# Editing a nanobody against 5-carboxymethyl-2-hydroxymuconate Delta-isomerase

The target was 5-carboxymethyl-2-hydroxymuconate Delta-isomerase from Pseudomonadota.

Target sequence: MPHLTLEFSDNILEKENLSVLFQQCHELLAQTLPTQISGCKSRALEYKNFYIGDGGTMNAFVHADLKVLPGRPEDLLINAGENIMEILKSHFTESRSKLQLQITLEISALEKTYFKFAG

Starting nanobody, numbered sequentially along the chain: QVQLVESGGGLVQAGGSLRLSCTASGYTGAIDILAWYRQAPGKERELVAAIAIRGNTYYADSVKGRFTISRDNTKNTVSLQMDSLKPEDTAVYYCNAIILIDEDDGIEQFWGQGTQVTVSS

Co-folded model of the target and the binder:
């Protein structure tokens, strides 16, 4: 049950096609990890009020947080993360060229105390 | 009960080739990830290569371009073609399988007993 959260400063340019970005990430996760597309859930948070480093107006961030169920081998998580990072880099090409953009990704395990209902 | 049986290990001179094979028995469903790990004396077990049911592959940097992983989904068999072998490839190689056991991404993981690969200089 991967959960992907994307957070970014509102000076990011590529906001119109986030569903395309998320679809690419979901397909990548199902191709690299033992998981199914139907269980992947993605969301985005845009921050209007932000301060980065020295506060320079060209400073921007994109941070991705991926949570997966435990038991996935670390090397496969690293491989998935490297591929997701390439997807992020490709999606935010214009922001990378026009801003001082930092892109970060964290992968962690969901807690063992985890509940799901599907109805 | 899933059992993984490796074959193809042995002694080979540097620059040579070996092909490892592993068959999963006792399971007729789809195996999500098939993989090869290795463990050299005094080192931790490391992932060498993995192949997903849809064919996506992973290779450790140390073996890229020299090793090729492949799978036969009808027989639940995974193979590792090892070319241009080096002494540092000497290790016990373990077959590994990861199976999705439910729609909630539950997994089970299975290991073979290992096969020795020795590359002499």
């Amino acid at each position: 049950m991967p959960h992907l959260t994307l957070e970014f400063s509102d000076n990011i340019l590529e906001k119109e096609n986030l569903s395309v970005l998320f679809q690419q990430c979901h397909e990548l996760l199902a191709q690299t990890l033992p998981t199914q597309i139907s269980g992947c859930k993605s969301r985005a948070l845009e921050y209007k009020n932000f301060y980065i480093g020295d506060g320079g107006t060209m400073n921007a961030f994109v941070h991705a947080d991926l949570k997966v169920l435990p038991g996935r081998p670390e090397d496969l998580l690293i491989n998935a993360g490297e591929n997701i990072m390439e997807i992020l880099k490709s999606h935010f090409t214009e922001s990378r060229s026009k801003l001082q953009l930092q892109i970060t990704l964290e992968i962690s395990a969901l807690e063992k105390t985890y509940f799901k209902f599907a109805g | 009960q899933v059992q993984l049986v490796e074959s193809g290990g042995g002694l080979v001179q540097a620059g040579g080739s070996l092909r490892l094979s592993c068959t999963a028995s006792g399971y007729t469903g789809a195996i999500d990830i098939l993989a090869w790990y290795r463990q050299a004396p005094g080192k931790e077990r490391e992932l060498v290569a993995a192949i997903a049911i849809r064919g996506n592959t992973y290779y450790a940097d140390s073996v890229k371009g020299r090793f090729t992983i492949s799978r036969d989904n009808t027989k639940n068999t995974v193979s590792l073609q090892m070319d241009s072998l080096k002494p540092e490839d000497t290790a016990v190689y373990y077959c590994n399988a990861i199976i999705l056991i439910d729609e909630d991404d539950g997994i089970e993981q299975f290991w073979g007993q290992g096969t020795q690969v020795t590359v002499s200089s």

All structures and outcomes here were computed, and no measurement of affinity supports them.

Mutant 1 was Leu100Glu + Asp105Tyr, both in the binder's CDR3. Leu100 lay against the target's Pro34 and Thr35, while Asp105 hydrogen-bonded to target Thr35 and the backbones of Met1, Gln36 and Arg72. The pair badly underperformed the starting design in silico and was dropped. No reliable binding mode emerged. A charge on a nonpolar contact or a bulky ring in a polar site could each have been responsible.

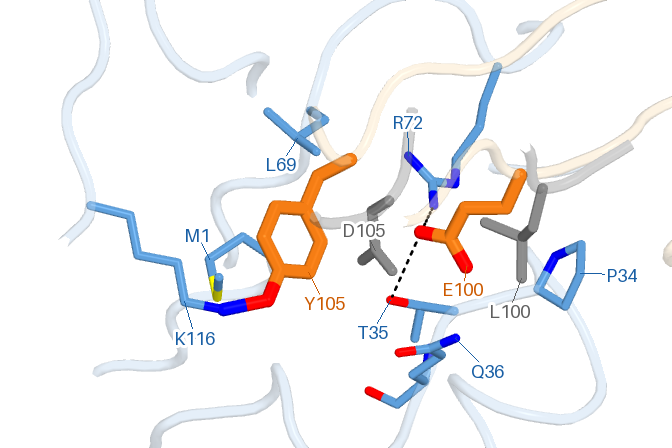
Asp105Tyr and Leu100Glu near target Met1, Pro34, Thr35 and Gln36, with old side chains gray, new ones orange and target residues blue. Here and below, any dashes link polar atoms that lie close in one sampled model; a bond that most other predictions lack is treated as absent in the text.

Mutant 2, Asn56Asp + Asp105Val, changed a CDR2 residue touching the target's helical Gln31 and again replaced the hydrogen-bonding aspartate. The predicted effect was strongly negative, so the starting sequence remained the working design. The complex could not be modelled with confidence. Valine has no side-chain hydrogen-bond acceptor, a plausible cause, although the added charge at 56 may have contributed.

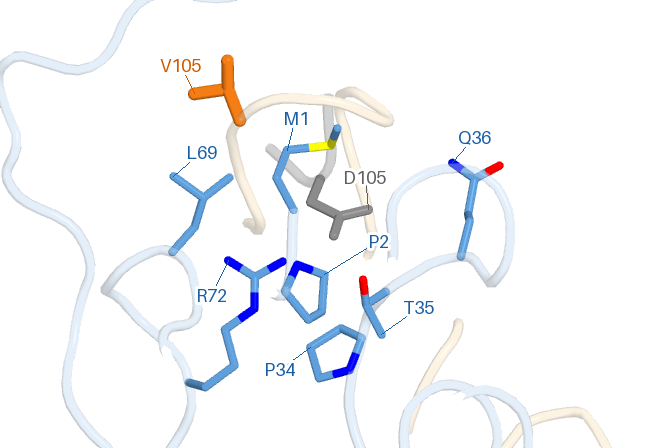
Asp105Val, laid onto the earlier design's pose, near target Met1, Thr35, Gln36 and Arg72.

Mutant 3 was Leu100Ile + Gly106Asn. Leu100 rested on the target's Pro34 and Thr35; Gly106 had no lasting contact. This was a better predicted binder and became the working design. Ile100 also reached target Gln36, to which binder Asp105 gained a hydrogen bond, while binder Asp32 left target Pro34. Asn106 made no consistent contact. Isoleucine's branching may have fitted this loop better, but either edit could have reshaped CDR3.

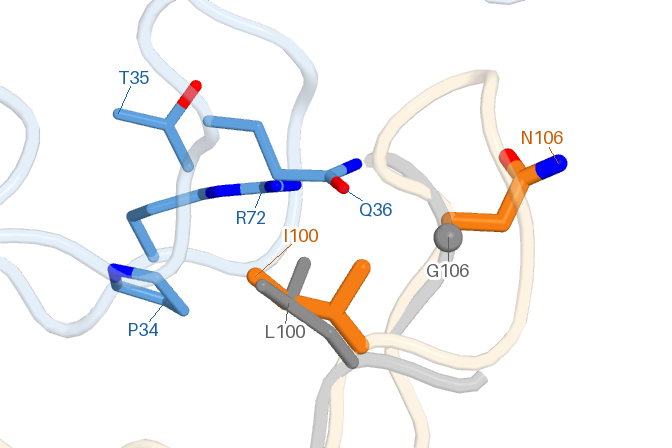
Leu100Ile and Gly106Asn with target Pro34, Thr35, Gln36 and Arg72.

Mutant 4, Arg54Met + Asp105His, replaced a CDR2 arginine that only grazed the target's Gln31, along with the aspartate bonded to target Met1, Thr35, Gln36 and Arg72. It was predicted to destabilize the complex severely and was rejected. Met54 found no stable partner. His105 leaned on target Gln36 and kept its backbone bond to Arg72, but the other hydrogen bonds vanished, probably the larger cost.

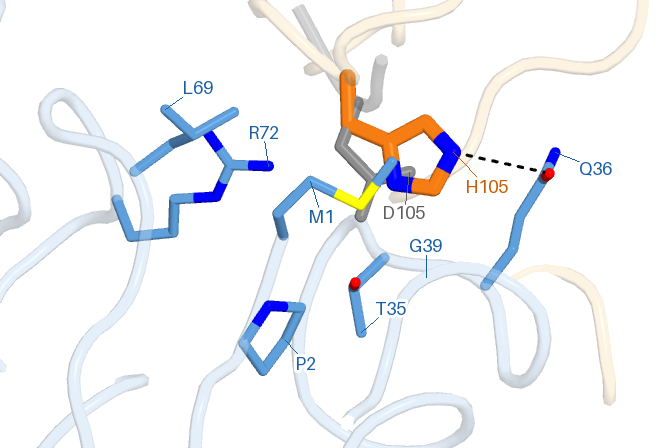
Asp105His among target Met1, Thr35, Gln36 and Arg72.

Mutant 5 was Asn106Arg + Ile107Met in CDR3. Asn106 had no regular partner, whereas Ile107 sat against the target's Pro34, Gly71 and Arg72. The mutant underperformed in silico and was set aside. Met107 kept the same neighbors and Arg106 merely brushed target Leu69, so the contacts did not explain the decline.

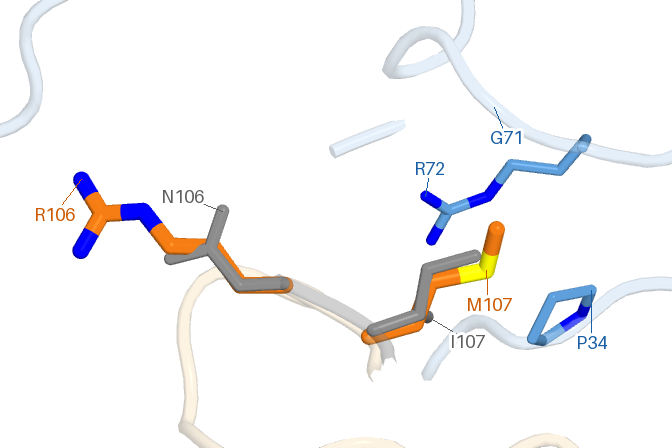
Ile107Met and Asn106Arg beside target Pro34, Gly71 and Arg72.

Mutant 6, Ile98Val + Ile100Met, altered the CDR3 isoleucines that shared the target's Pro34, with Ile98 also touching Pro73 and Ile100 touching Thr35 and Gln36. It was a far poorer predicted binder and was not kept. The shorter Val98 no longer reached target Pro73. Met100 retained its partners, but binder Asp102 and Asp105 lost their hydrogen bonds to target Gln36, suggesting that altered packing had shifted the loop.

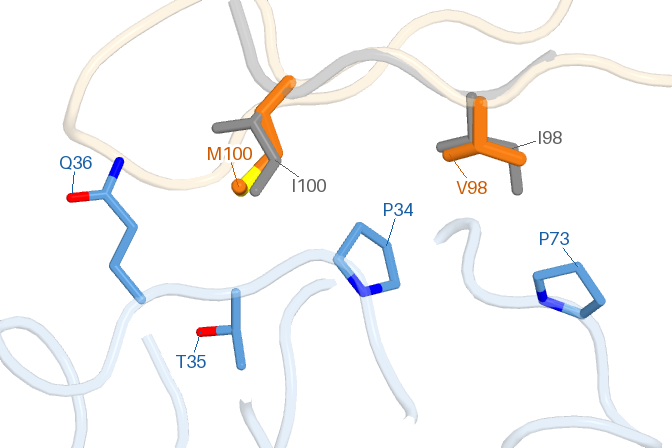
Ile100Met and Ile98Val with target Pro34, Thr35, Gln36 and Pro73.

Mutant 7 was Ile100Leu + Ile107Leu. Ile100 covered the target's Pro34 through Gln36, and Ile107 met Pro34, Gly71 and Arg72. The predicted effect was roughly neutral, and the working design stood. Leu100 lost target Gln36, as did the binder's hydrogen bonds, and Leu107 lost Pro34. In possible compensation, binder Asp105 formed a salt bridge with target Arg72 and binder Asp32 returned to Pro34.

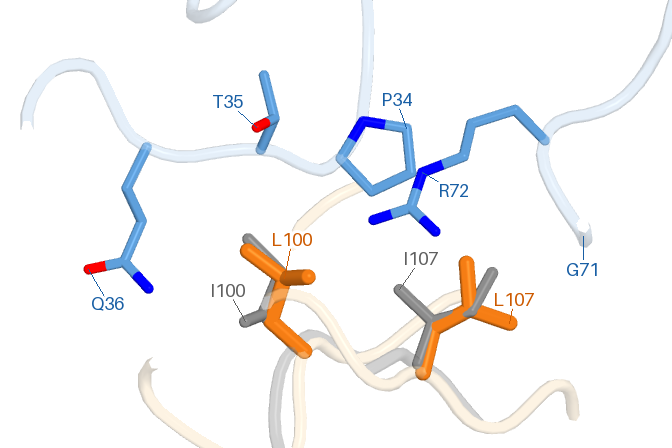
Ile100Leu and Ile107Leu with target Pro34, Gln36, Gly71 and Arg72.

Mutant 8, Ala52Met + Asn56Val, lay in CDR2, where Ala52 only skimmed the target's Gln31 and Asn56 rested against it. It outperformed the working design in silico and replaced it. Met52 extended to the target's helical Thr32 and Leu76, while Val56 lightly touched Gln31 and Thr32. The long, flexible methionine probably covered nonpolar surface that alanine could not reach, though the edits were not tested separately.

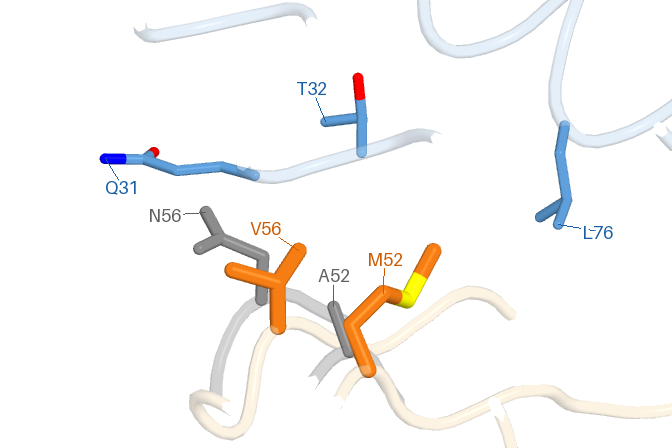
Ala52Met and Asn56Val facing target Gln31, Thr32 and Leu76.

Mutant 9 was Tyr58Leu + Ile107Arg. The CDR2 tyrosine lay across the target's helical Asp75, Leu76 and Asn79, and Ile107 contacted Pro34, Gly71 and Arg72. The predicted effect was sharply negative, and both edits were discarded. No trustworthy arrangement of the complex was found. Leucine lacks tyrosine's broad face, and arginine may have been repelled by target Arg72.

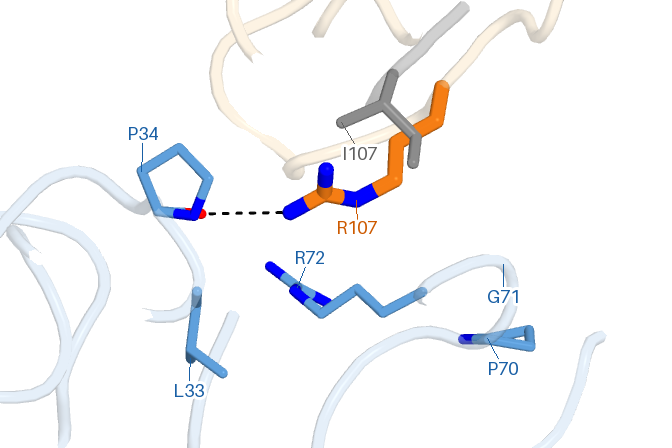
Ile107Arg near target Pro34, Gly71 and Arg72.

Mutant 10, Ile33Leu + Ile100Trp, changed a CDR1 residue touching the target's Pro34 and the CDR3 residue spanning Pro34 through Gln36. This poorer predicted binder was not retained. Both new side chains kept those partners, and binder Met52 gained the target's Leu33. However, binder Asp102 lost its backbone bond to target Gln36 and binder Ile107 left Pro34, perhaps because the large indole displaced neighboring parts of CDR3.

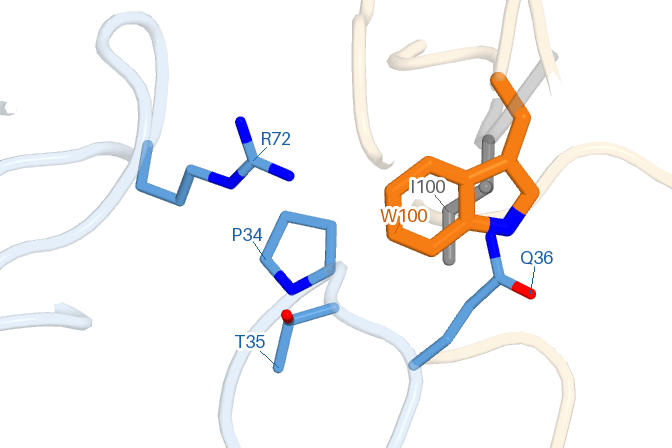
Ile100Trp with target Pro34, Thr35, Gln36 and Arg72.

Mutant 11 was Ile100Asp + Asn106Ser. Ile100 lay along the target's Pro34, Thr35 and Gln36; Asn106 by now grazed Leu69. The pair was predicted to destabilize the complex greatly and was dropped. Ser106 behaved like the asparagine, but Asp100 kept only a faint contact with target Gln36, and binder Asp102 and Asp105 each lost bonding to that glutamine. A short, charged side chain was probably a poor cover for proline.

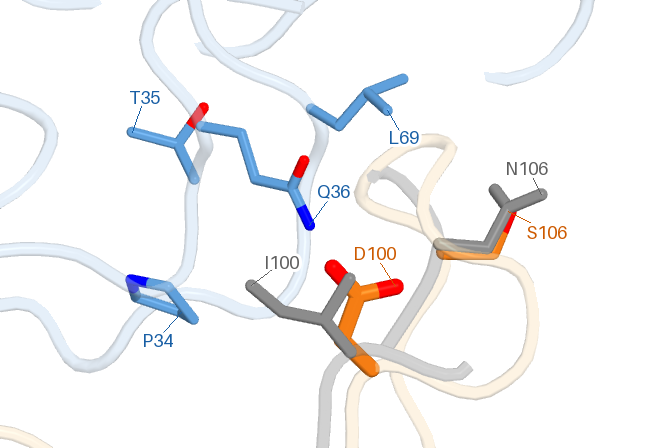
Ile100Asp and Asn106Ser with target Pro34, Thr35, Gln36 and Leu69.

Mutant 12, Asp104Asn + Asp105Gly, replaced the CDR3 residue salt-bridged to the target's Lys116 and its neighbor bonded to Met1, Thr35, Gln36 and Arg72. It underperformed in silico, leaving the working design unchanged. Asn104 still touched target Lys116 without the charge pairing, and Gly105 kept only the backbone bond to Arg72. The setback was milder than in mutants with tyrosine, valine or histidine at 105, perhaps because glycine crowded nothing.

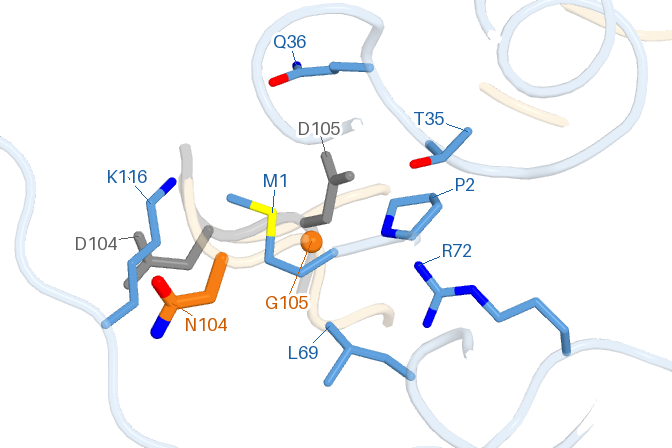
Asp105Gly and Asp104Asn near target Met1, Thr35, Arg72 and Lys116.

Mutant 13 was Ile98Leu + Asp105Glu. Ile98 bridged the target's Pro34 and Pro73, and Asp105 made the polar contacts just described. Predicted binding was essentially unchanged, and the edits were not adopted. Leu98 touched both prolines, and Glu105 preserved most of the hydrogen bonds, although binder Ile100 slipped off target Thr35 and Gln36. Retaining a carboxylate apparently mattered more than its exact reach.

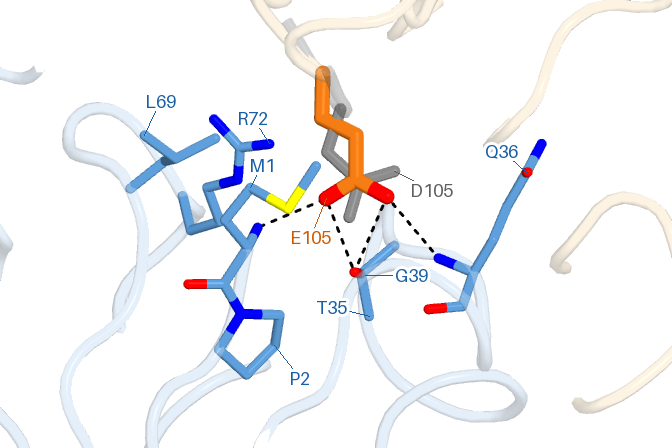
Asp105Glu among target Met1, Thr35, Gln36 and Arg72.

Mutant 14, Ala50Pro + Tyr58Asp, lay in CDR2, with Ala50 just reaching the target's Leu76 and Tyr58 covering Asp75, Leu76 and Asn79. It was a much poorer predicted binder and was rejected. Pro50 made firmer contact with target Leu76, but the binder's framework Leu47 lost it. Asp58 gave up the ring's contacts and sat near target Glu82, so charge repulsion probably compounded the lost packing.

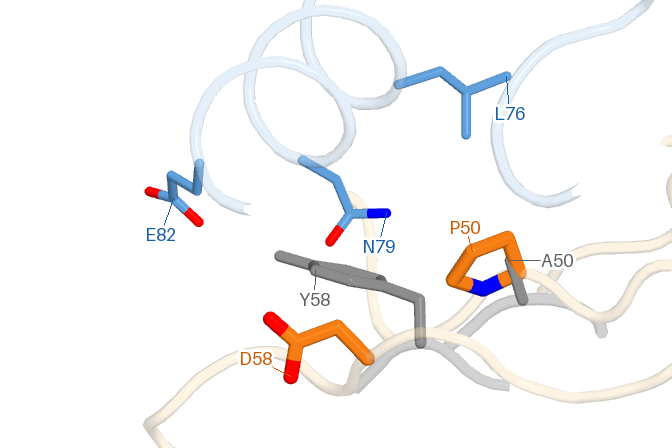
Tyr58Asp and Ala50Pro near target Leu76, Asn79 and Glu82, with the old binder laid onto the new pose.

Mutant 15 was Met52Ala + Ile100Leu, restoring two starting residues. Met52 touched the target's Thr32 and Leu76, and Ile100 touched Pro34 through Gln36. The predicted effect was negative, so neither reversion stayed. Ala52 only grazed target Gln31, while Leu100 and the hydrogen bonds of binder Asp105 lost Gln36. Since Leu100 had been tolerated in mutant 7, removing the methionine was the likelier cause.

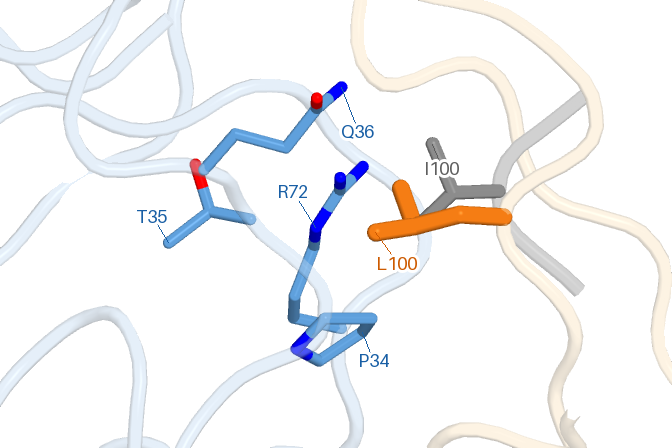
Ile100Leu with target Pro34, Thr35, Gln36 and Arg72.

Mutant 16, Met52Arg + Tyr58His, changed the CDR2 residues facing the target's helices, Met52 at Thr32 and Leu76 and Tyr58 at Asp75, Leu76 and Asn79. It underperformed heavily in silico and was discarded. Arg52 touched target Gln31 and hydrogen-bonded to the backbones of Ala30 and Leu33, but abandoned Thr32 and Leu76. His58 lost target Asp75, and binder Ile100 lost Thr35 and Gln36. The new bonds apparently could not repay the lost packing.

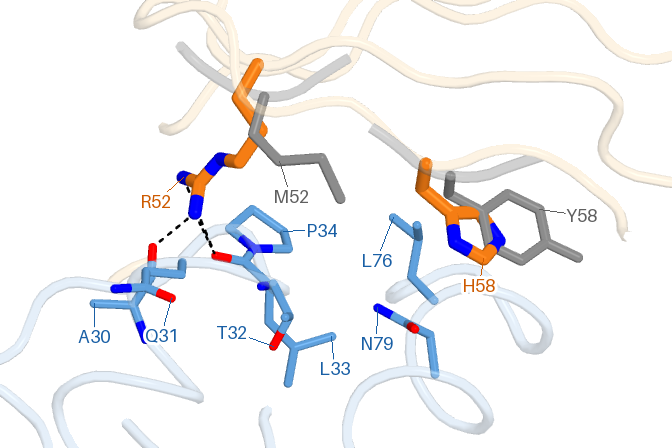
Met52Arg and Tyr58His with target Ala30, Gln31, Leu33, Leu76 and Asn79.

Mutant 17 was Ile98Tyr + Ile107Leu. Both isoleucines touched the target's Pro34, with Ile98 also on Pro73 and Ile107 on Gly71 and Arg72. The predicted effect was strongly negative, and the working design stayed. Leu107 kept its partners, whereas Tyr98 lost target Pro34, and CDR3 loosened around Gln36. With Leu107 tolerated in mutant 7, an ill-fitting ring between the prolines seemed the likelier explanation.

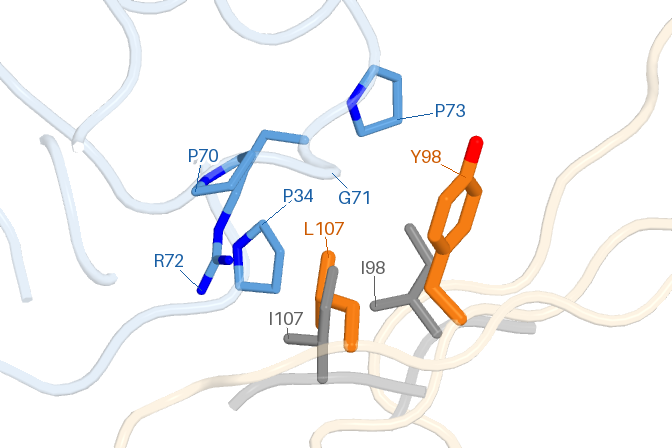
Ile107Leu and Ile98Tyr with target Pro34, Gly71, Arg72 and Pro73.

Mutant 18, Ile31Val + Ile33Leu, lay in CDR1, where Ile31 had no persistent contact and Ile33 touched the target's Pro34. It was predicted to stabilize the complex and became the working design. Val31 made no lasting contact either, but binder Leu33 switched to target Leu76. Binder Met52 gained the target's Leu33 and Pro34, while binder Ile107 left Pro34. This repacking may explain the gain, although the leucine had not switched in mutant 10, so its effect appeared to depend on context.

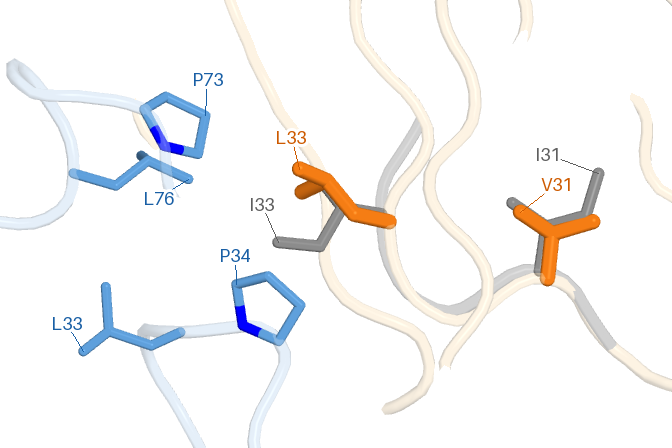
Ile33Leu and Ile31Val with target Leu33, Pro34, Pro73 and Leu76.

Mutant 18 was the best design overall, carrying Ile31Val + Ile33Leu + Ala52Met + Asn56Val + Leu100Ile + Gly106Asn. It was a far better predicted binder than the start, with a confidently modelled interface.

Final sequence: QVQLVESGGGLVQAGGSLRLSCTASGYTGAVDLLAWYRQAPGKERELVAAIMIRGVTYYADSVKGRFTISRDNTKNTVSLQMDSLKPEDTAVYYCNAIIIIDEDDNIEQFWGQGTQVTVSS

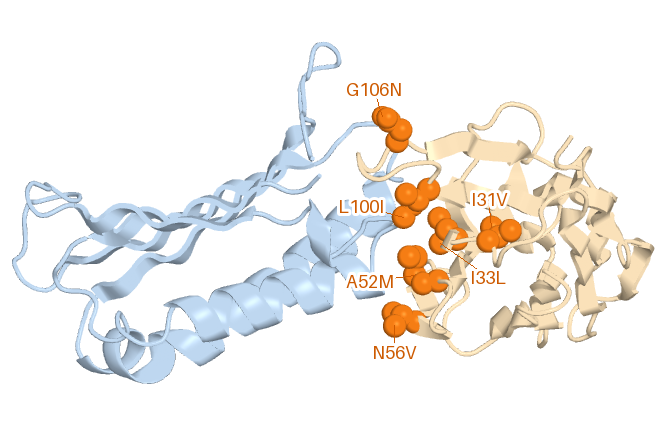
The whole final complex, with the target pale blue, the binder pale orange and side chains that differ from the start as orange spheres.

For this target, the predictions favored nonpolar packing beside an acidic CDR3 tip, with the caveat that every edit was tested in a pair. Binder position 105 was best served by a carboxylate, aspartate or glutamate, bonding to target Met1, Thr35 and Gln36, with Asp104 alongside to pair with Lys116. Around the target's Pro34, Gly71 and Pro73, isoleucine or leucine suited binder positions 98, 100 and 107. Against the target's helices, the favored set was methionine at binder position 52 near Thr32, tyrosine at 58 across Asp75, Leu76 and Asn79, and leucines at 33 and 47 on Leu76. The predictions argued against losing the carboxylate at 105 or the tyrosine at 58, against valine or tyrosine at 98, against methionine, tryptophan or an acid at 100, and against arginine at 52 or 107.